The starting design is a 73-residue minibinder that rests three helices and a loop against the probable GTP-binding protein EngB from Bacteroidota. All structures and effects described here are a model's predictions, plausible but not verified by experiment.

Target: MEINSGTYLASYVREEQCPQGEIPEIAFIGRSNVGKSSLINMLCGMKDLAKTSKQPGKTQKLNYFVINESWHLVDLPGYGYAKISQKTREEWSKMIRYYLRHRKQLYTAFVLIDARHTLQKIDEEFVNWCGAEGIPIAIIYTKADKTKEKELEYNIRKIEEKFLKTWEELPRRFITSSISNMGREEILAYIDEVINKKPQTP

Starting design: MSIEEFWRRRGGSGAVDFALLRVFLKRFEDAKTKEEKRKIIEEQLSYFDPETLDFILSLFGAKSIEELKESVR

A model of the two together, with the target as the first chain:
């Protein structure tokens, strides 16, 4: 898929406010500081389309972007913020989980996981929750350029061994670096396949 | 088998079809008339591989696309 345009549409605080209709949505989520905004900007070939925010206590929103005038990229709030109240974390978790469960136009949610380290409990719980709830996810391993190739392969293998305790076959997964554009074309091809799949008539 | 078990079983091999399956089920649930439901079946069931199509048919207790189309209310 070539990206010809990408523009900010709006921000929403709840799923019920999100655009009605049948425009496909591709969502992005992960722990704070996993590199989500950098990845989105790399995918779209744009410097500042998605903005990084580090302001604790601010209301997190569902950020909508129109891509190629034909589909929505949805930047979801991160999970696992340490510098906010437990009540606020629970409210954001409920909003995110409600979107993922109820959003009819959601074609795929990309879950970003930092490839440099062992699998974090919050990431494991989130991915397994998506499996238990039937959320159509794919995994993006981020920051691959910051780890030697053999160490990266080892880290990913260990992460995936944990997922295979619950999953019979893993979700689709991609290895990325926003610095080198590694994985960009594979992810865009997957998005194209999901939203533009052709009939399988004999 | 449930939709969630089907998803965890198919994983990456069925990822594209599972995304479309979820979209199909939500649209089908929201359709208000027999004609809308039949149109959704005709438009979308041809997009699925045989394994996913068989799963959809089993969810509705149908043996074929034609039987499913005739059984909608």
């Amino acid at each position: 898929m070539e990206i010809n345009s990408g523009t900010y549409l709006a921000s929403y605080v709840r799923e019920e406010q999100c655009p009605q209709g049948e425009i496909p949505e591709i969502a992005f989520i992960g722990r704070s500081n996993v590199g989500k905004s950098s990845l989105i900007n790399m995918l779209c070939g744009m410097k500042d389309l998605a903005k990084t925010s580090k302001q604790p206590g601010k209301t997190q929103k569902l950020n909508y972007f129109v891509i190629n005038e034909s589909w929505h990229l949805v930047d979801l709030p991160g999970y696992g913020y340490a510098k906010i109240s437990q009540k606020t974390r629970e409210e954001w978790s409920k909003m995110i989980r409600y979107y993922l469960r109820h959003r009819k136009q959601l074609y795929t949610a990309f879950v970003l996981i930092d490839a440099r380290h062992t699998l974090q409990k919050i990431d494991e719980e989130f991915v397994n929750w998506c499996g238990a709830e039937g959320i159509p996810i794919a995994i993006i391993y981020t920051k691959a350029d910051k780890t030697k190739e053999k160490e990266l392969e080892y880290n990913i293998r260990k992460i995936e061994e944990k997922f295979l305790k619950t999953w019979e076959e893993l979700p689709r997964r991609f290895i990325t670096s926003s610095i080198s554009n590694m994985g960009r074309e594979e992810i865009l091809a997957y998005i194209d396949e999901v939203i533009n799949k052709k009939p399988q008539t004999p | 088998m449930s939709i969630e078990e089907f998803w965890r079983r198919r994983g990456g091999s069925g990822a594209v079809d599972f995304a479309l399956l979820r979209v199909f089920l939500k649209r089908f649930e929201d359709a208000k008339t027999k004609e809308e439901k039949r149109k959704i079946i005709e438009e979308q069931l041809s997009y699925f591989d045989p394994e996913t199509l068989d799963f959809i048919l089993s969810l509705f207790g149908a043996k074929s696309i034609e039987e499913l189309k005739e059984s909608v209310r």

The binder's first helix and following loop lie against target residues 131–137 and 167–171. Its second helix crosses the target's Tyr190, Tyr107 and Lys104, and its third meets the target's tail. Each step edits the parent, meaning the best design so far.

Q: What does W7R do in the first helix?

A: Binder Trp7 lies against target Gly134, Pro136, Ile137 and Trp167 and hydrogen-bonds to the Ile135 backbone. Predicted binding is greatly reduced, with no reliable pose, so the starting design remains the parent. A flexible, charged side chain probably covers this largely nonpolar patch poorly.

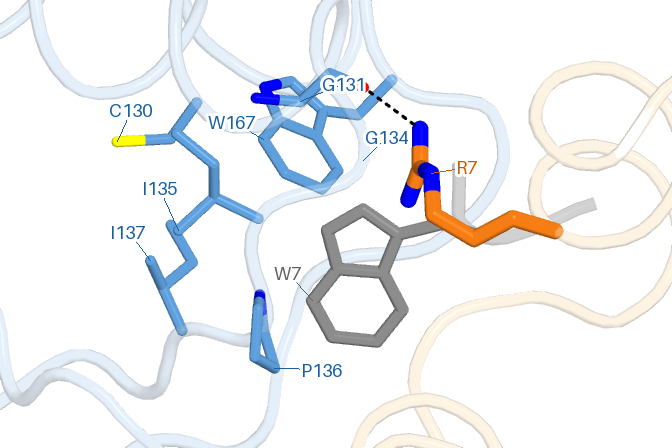
W7R near target Pro136, Ile137 and Trp167, with the old side chain gray, the new one orange and target residues blue. Throughout, dashed lines are the polar contacts of just the one model drawn; the text goes by what most predictions agree on, which may be fewer bonds.

Q: How does the loop edit R9E fare?

A: Binder Arg9 rests on target Glu168. The variant is far inferior by the score and is dropped. Its placement is uncertain, but the two glutamates may repel each other.

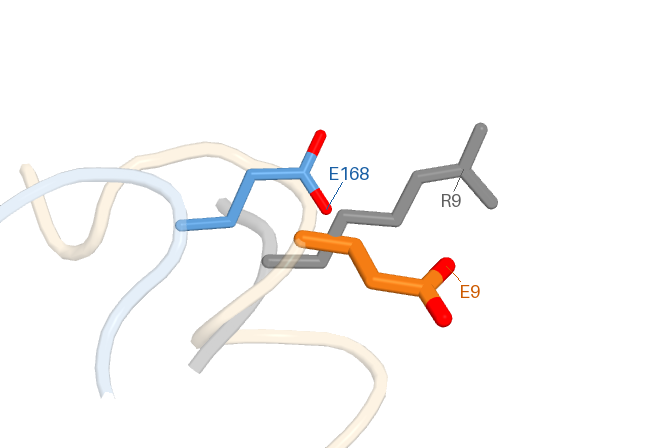
R9E overlaid on the parent's pose, beside target Glu168.

Q: What about V23D in the second helix?

A: Binder Val23 sits against target Tyr107. The variant is expected to be a much weaker binder and finds no convincing fit. Aspartate would likely have to shed water against the ring without gaining a compensating charge partner.

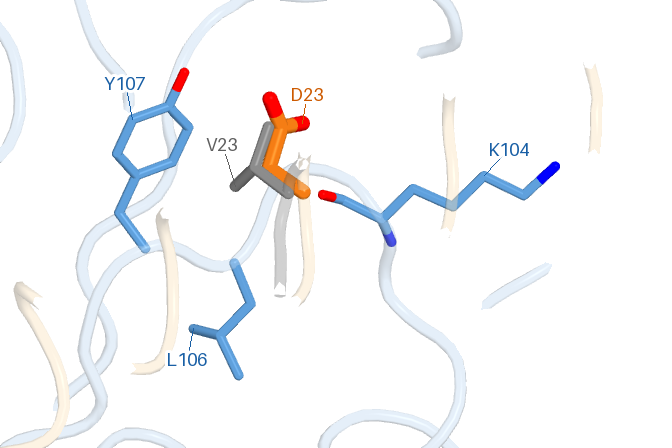
V23D overlaid on the parent's pose, with target Lys104, Leu106 and Tyr107.

Q: What happens with G11H in the loop?

A: Binder Gly11 only grazes target Glu169, Leu170 and Pro171. Predicted binding is sharply reduced, and no dependable pose emerges. Glycine's sparse contacts do not explain this, though histidine's polar ring may be a poor match for the nearby surface.

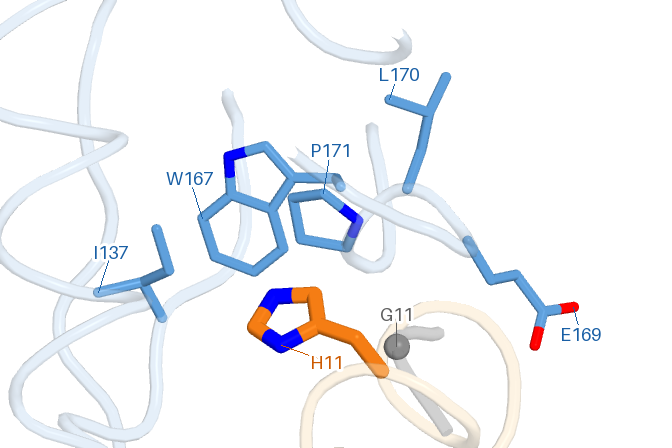
G11H near target Ile137, Trp167, Glu169 and Pro171.

Q: How does Y47L in the third helix compare?

A: Binder Tyr47 touches target Pro199, and its backbone hydrogen-bonds to target Lys197. The variant is superior by the score and becomes the parent. Leu47 keeps both contacts and adds target Lys198, perhaps because a smaller, branched side chain fits the tail better. Elsewhere, binder Arg22 gains a hydrogen bond to the target's Leu106 backbone, while binder Val16 and Ala19 lose contact with target Lys197 and Tyr107, respectively.

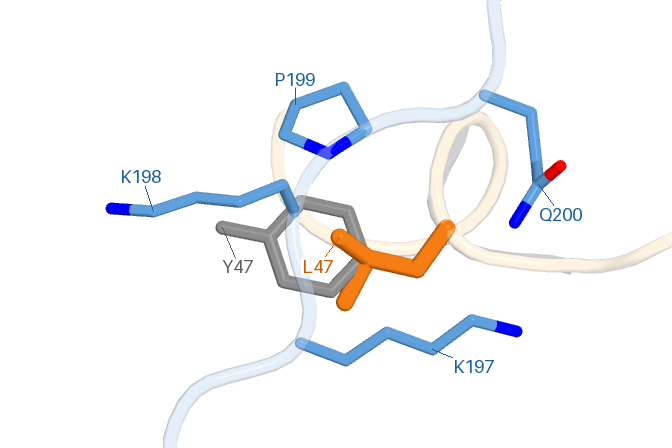
Y47L beside target Lys197, Lys198, Pro199 and Gln200.

Q: What does the neighboring edit S46F do?

A: Binder Ser46 shares a backbone-to-backbone hydrogen bond with target Gln200. A far weaker binder is expected, so the parent stays. The variant cannot be placed reliably, and the bulky ring may keep the two backbones apart.

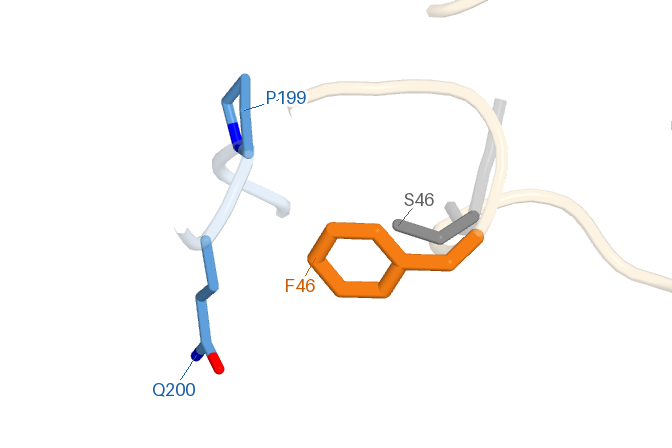
S46F beside target Pro199 and Gln200.

Q: What follows from F18Y in the second helix?

A: Binder Phe18 presses against target Gly134 and Pro136. By the score, the variant is far inferior, and its pose is unresolved. Tyrosine adds only a hydroxyl, which suggests that the site lacks either room or a partner for that polar group.

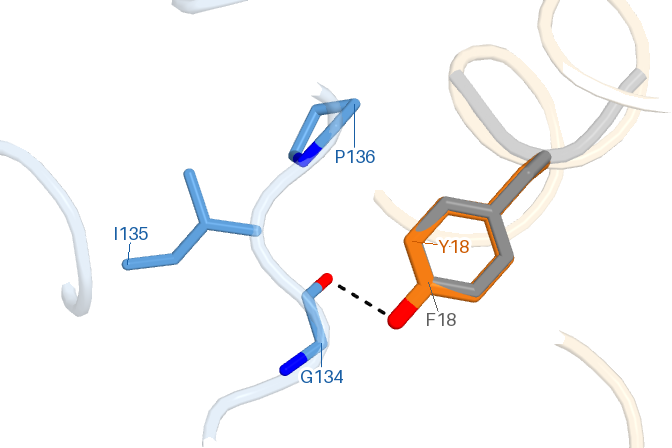
F18Y with target Gly134, Ile135 and Pro136.

Q: And S13K in the loop?

A: Binder Ser13 hydrogen-bonds to target Glu169 through both backbone and side chain. Predicted binding is much reduced, leaving no trustworthy complex. Although lysine complements the glutamate's charge, it probably cannot reproduce the short hydroxyl's geometry.

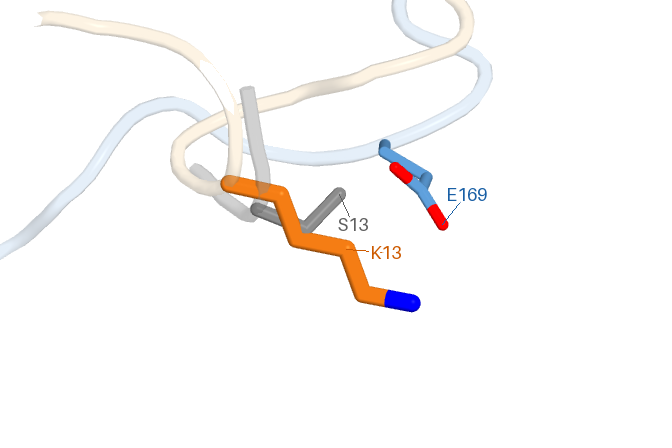
S13K beside target Glu169.

Q: What is the effect of R10K, also in the loop?

A: Binder Arg10 makes only glancing contact with target Glu169. The variant is expected to be a much weaker binder and has no settled pose. The charge is preserved, and the contacts do not explain the loss.

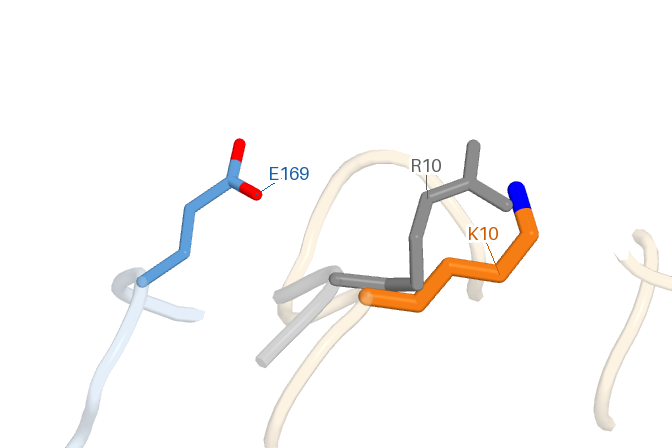
R10K near target Glu169.

Q: How does R22E in the second helix turn out?

A: Binder Arg22 hydrogen-bonds to the backbones of target Leu100, Arg101 and Leu106 and leans on Pro136. Predicted binding is severely reduced, with no clear docking arrangement. The likely reason is that arginine donates hydrogen bonds to backbone carbonyls, which the shorter, negative glutamate cannot do.

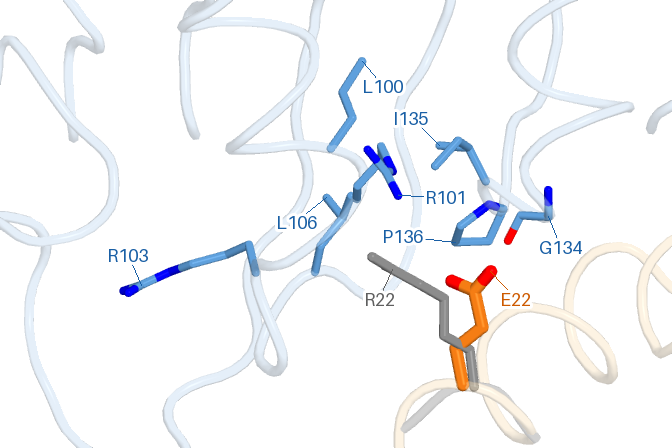
R22E overlaid on the parent's pose, with target Leu100, Arg101, Leu106 and Pro136.

Q: What does K26D do one turn along?

A: Binder Lys26 hydrogen-bonds to the target's Arg101 backbone and lies along its Lys104. The variant is far inferior by the score and lacks a credible pose. Despite the positive charges nearby, aspartate may be too short and polar to replace lysine's packing.

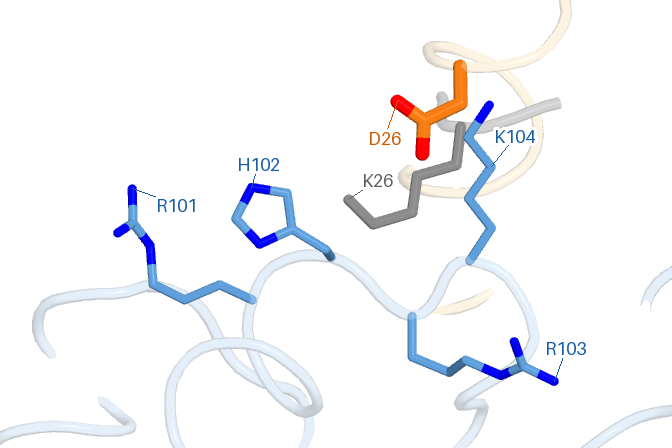
K26D near target Arg101, His102, Arg103 and Lys104.

Q: What about R8T in the first helix?

A: Binder Arg8 contacts target Gly131 and Trp167, hydrogen-bonds to the Gly131 backbone, and pairs backbones with target Glu168 and Glu169. Predicted binding is greatly reduced, and the new contacts are uncertain. Threonine probably lacks the reach, and its branching may unsettle the helix end.

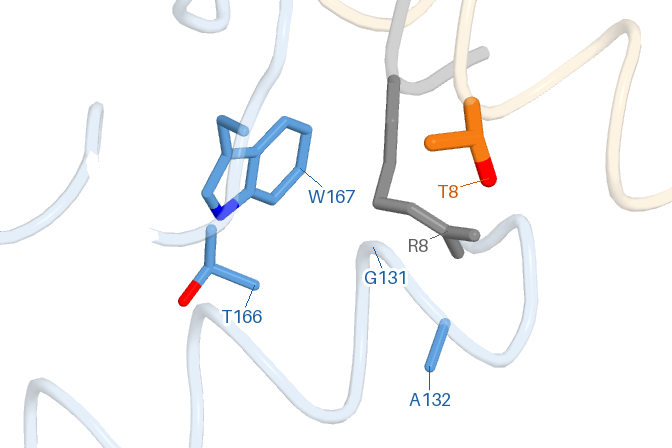
R8T with target Gly131, Ala132, Thr166 and Trp167.

Q: How does F18Q fare?

A: The ring of binder Phe18 covers target Gly134 and Pro136. A much weaker binder is expected, with no well-defined pose. Together with the tyrosine result, this suggests that the site prefers a wholly nonpolar side chain.

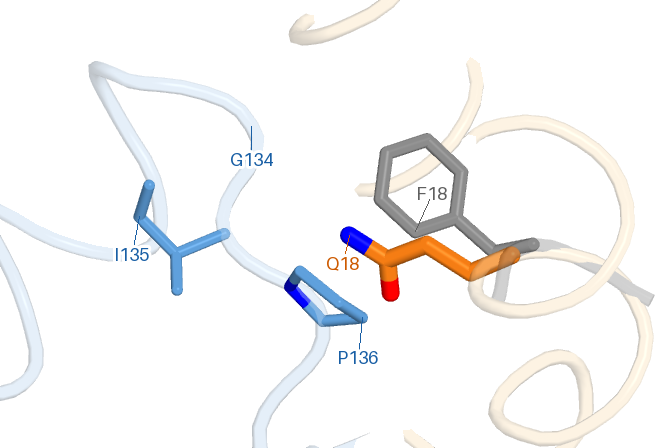
F18Q overlaid on the parent's pose, with target Gly134, Ile135 and Pro136.

Q: What happens with D49Y, in the loop after the third helix?

A: Binder Asp49 just brushes target Lys197 and Gln200. The variant is far inferior by the score, and its position on the target is unclear. Such light contacts explain little, though losing a negative charge near that lysine could matter.

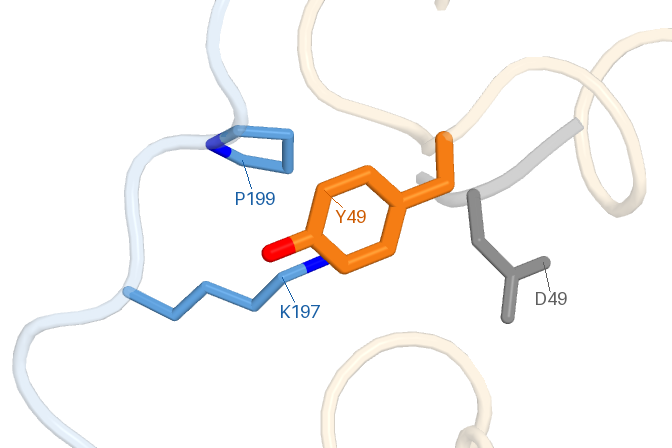
D49Y near target Lys197 and Pro199.

Q: What is the effect of K26F?

A: Binder Lys26 reaches the target's Arg101 backbone and rests on its Lys104. Predicted binding is improved, and K26F joins Y47L in the parent. Phe26 gives up the hydrogen bond but packs against target His102 as well as Lys104. Binder Trp7 adds packing with target Ile135, and binder Arg22 adds a hydrogen bond to the target's Arg103 backbone. Considered with K26D, this suggests that packing matters more here than charge pairing.

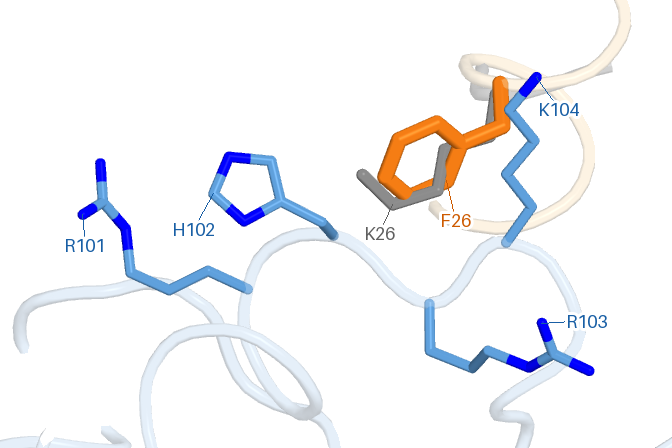
K26F near target Arg101, His102, Arg103 and Lys104.

Q: What does G11Y do?

A: Lacking a side chain, binder Gly11 scarcely meets target Glu169, Leu170 and Pro171. The variant is expected to be a stronger binder and becomes the parent. Tyr11 nestles against target Gly131, Ile137, Trp167 and Pro171, hydrogen-bonding to the Ile135 backbone and, through its own backbone, to Glu169. Binder Arg8 gains packing and a salt bridge with target Glu168, and binder Gly12 gains a backbone hydrogen bond to target Glu169. Binder Glu4 leaves target Ala132 and Glu133, and binder Trp7 leaves target Gly134. Tyrosine probably spans the nonpolar patch to reach a backbone partner that the shorter histidine cannot.

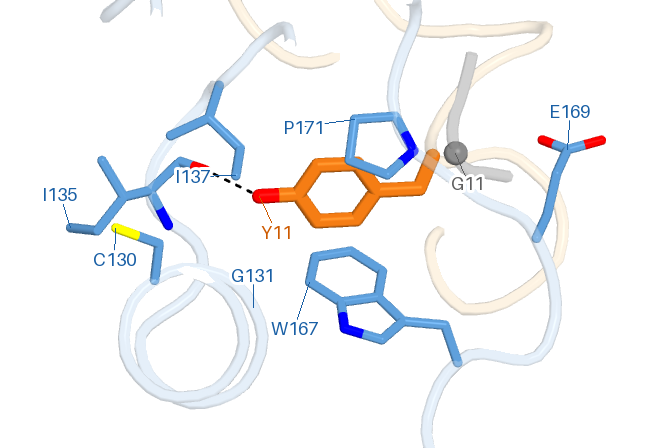
G11Y among target Gly131, Ile135, Ile137, Trp167, Glu169 and Pro171.

The best design overall carries Y47L, K26F and G11Y. It is far superior to the start by the score, and its interface is predicted with confidence.

Final design: MSIEEFWRRRYGSGAVDFALLRVFLFRFEDAKTKEEKRKIIEEQLSLFDPETLDFILSLFGAKSIEELKESVR

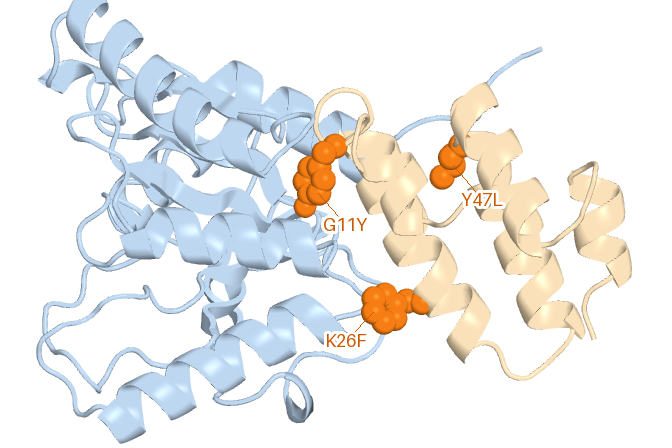
The final complex, with the target pale blue, the binder pale orange and side chains that differ from the start as orange spheres.

Against this target, the predictions favor a binder with tyrosine at position 11 for the patch around target Trp167, and nonpolar side chains along the helices. Binder Ala15 and Val16 cover target Tyr190, Phe18 meets target Pro136, and Leu20 and Val23 cover target Tyr107. Binder Phe26 suits target His102 and Lys104, while Leu47 suits the tail.

The favored polar anchors on the binder are Arg22 for the target backbone, Arg8 and Arg9 for target Glu168, and Ser13 for target Glu169. Salt bridges also join binder Asp17 and Asp49 to target Lys197, Asp30 to target Lys104, and Arg27 to target Glu22.

The predictions also favor keeping binder Trp7 and Arg10, though neither is among the main final contacts. They argue against acidic residues at binder positions 9, 22, 23 and 26, polar groups at 18, threonine at 8, histidine at 11, lysine at 13, and bulky rings at 46 and 49.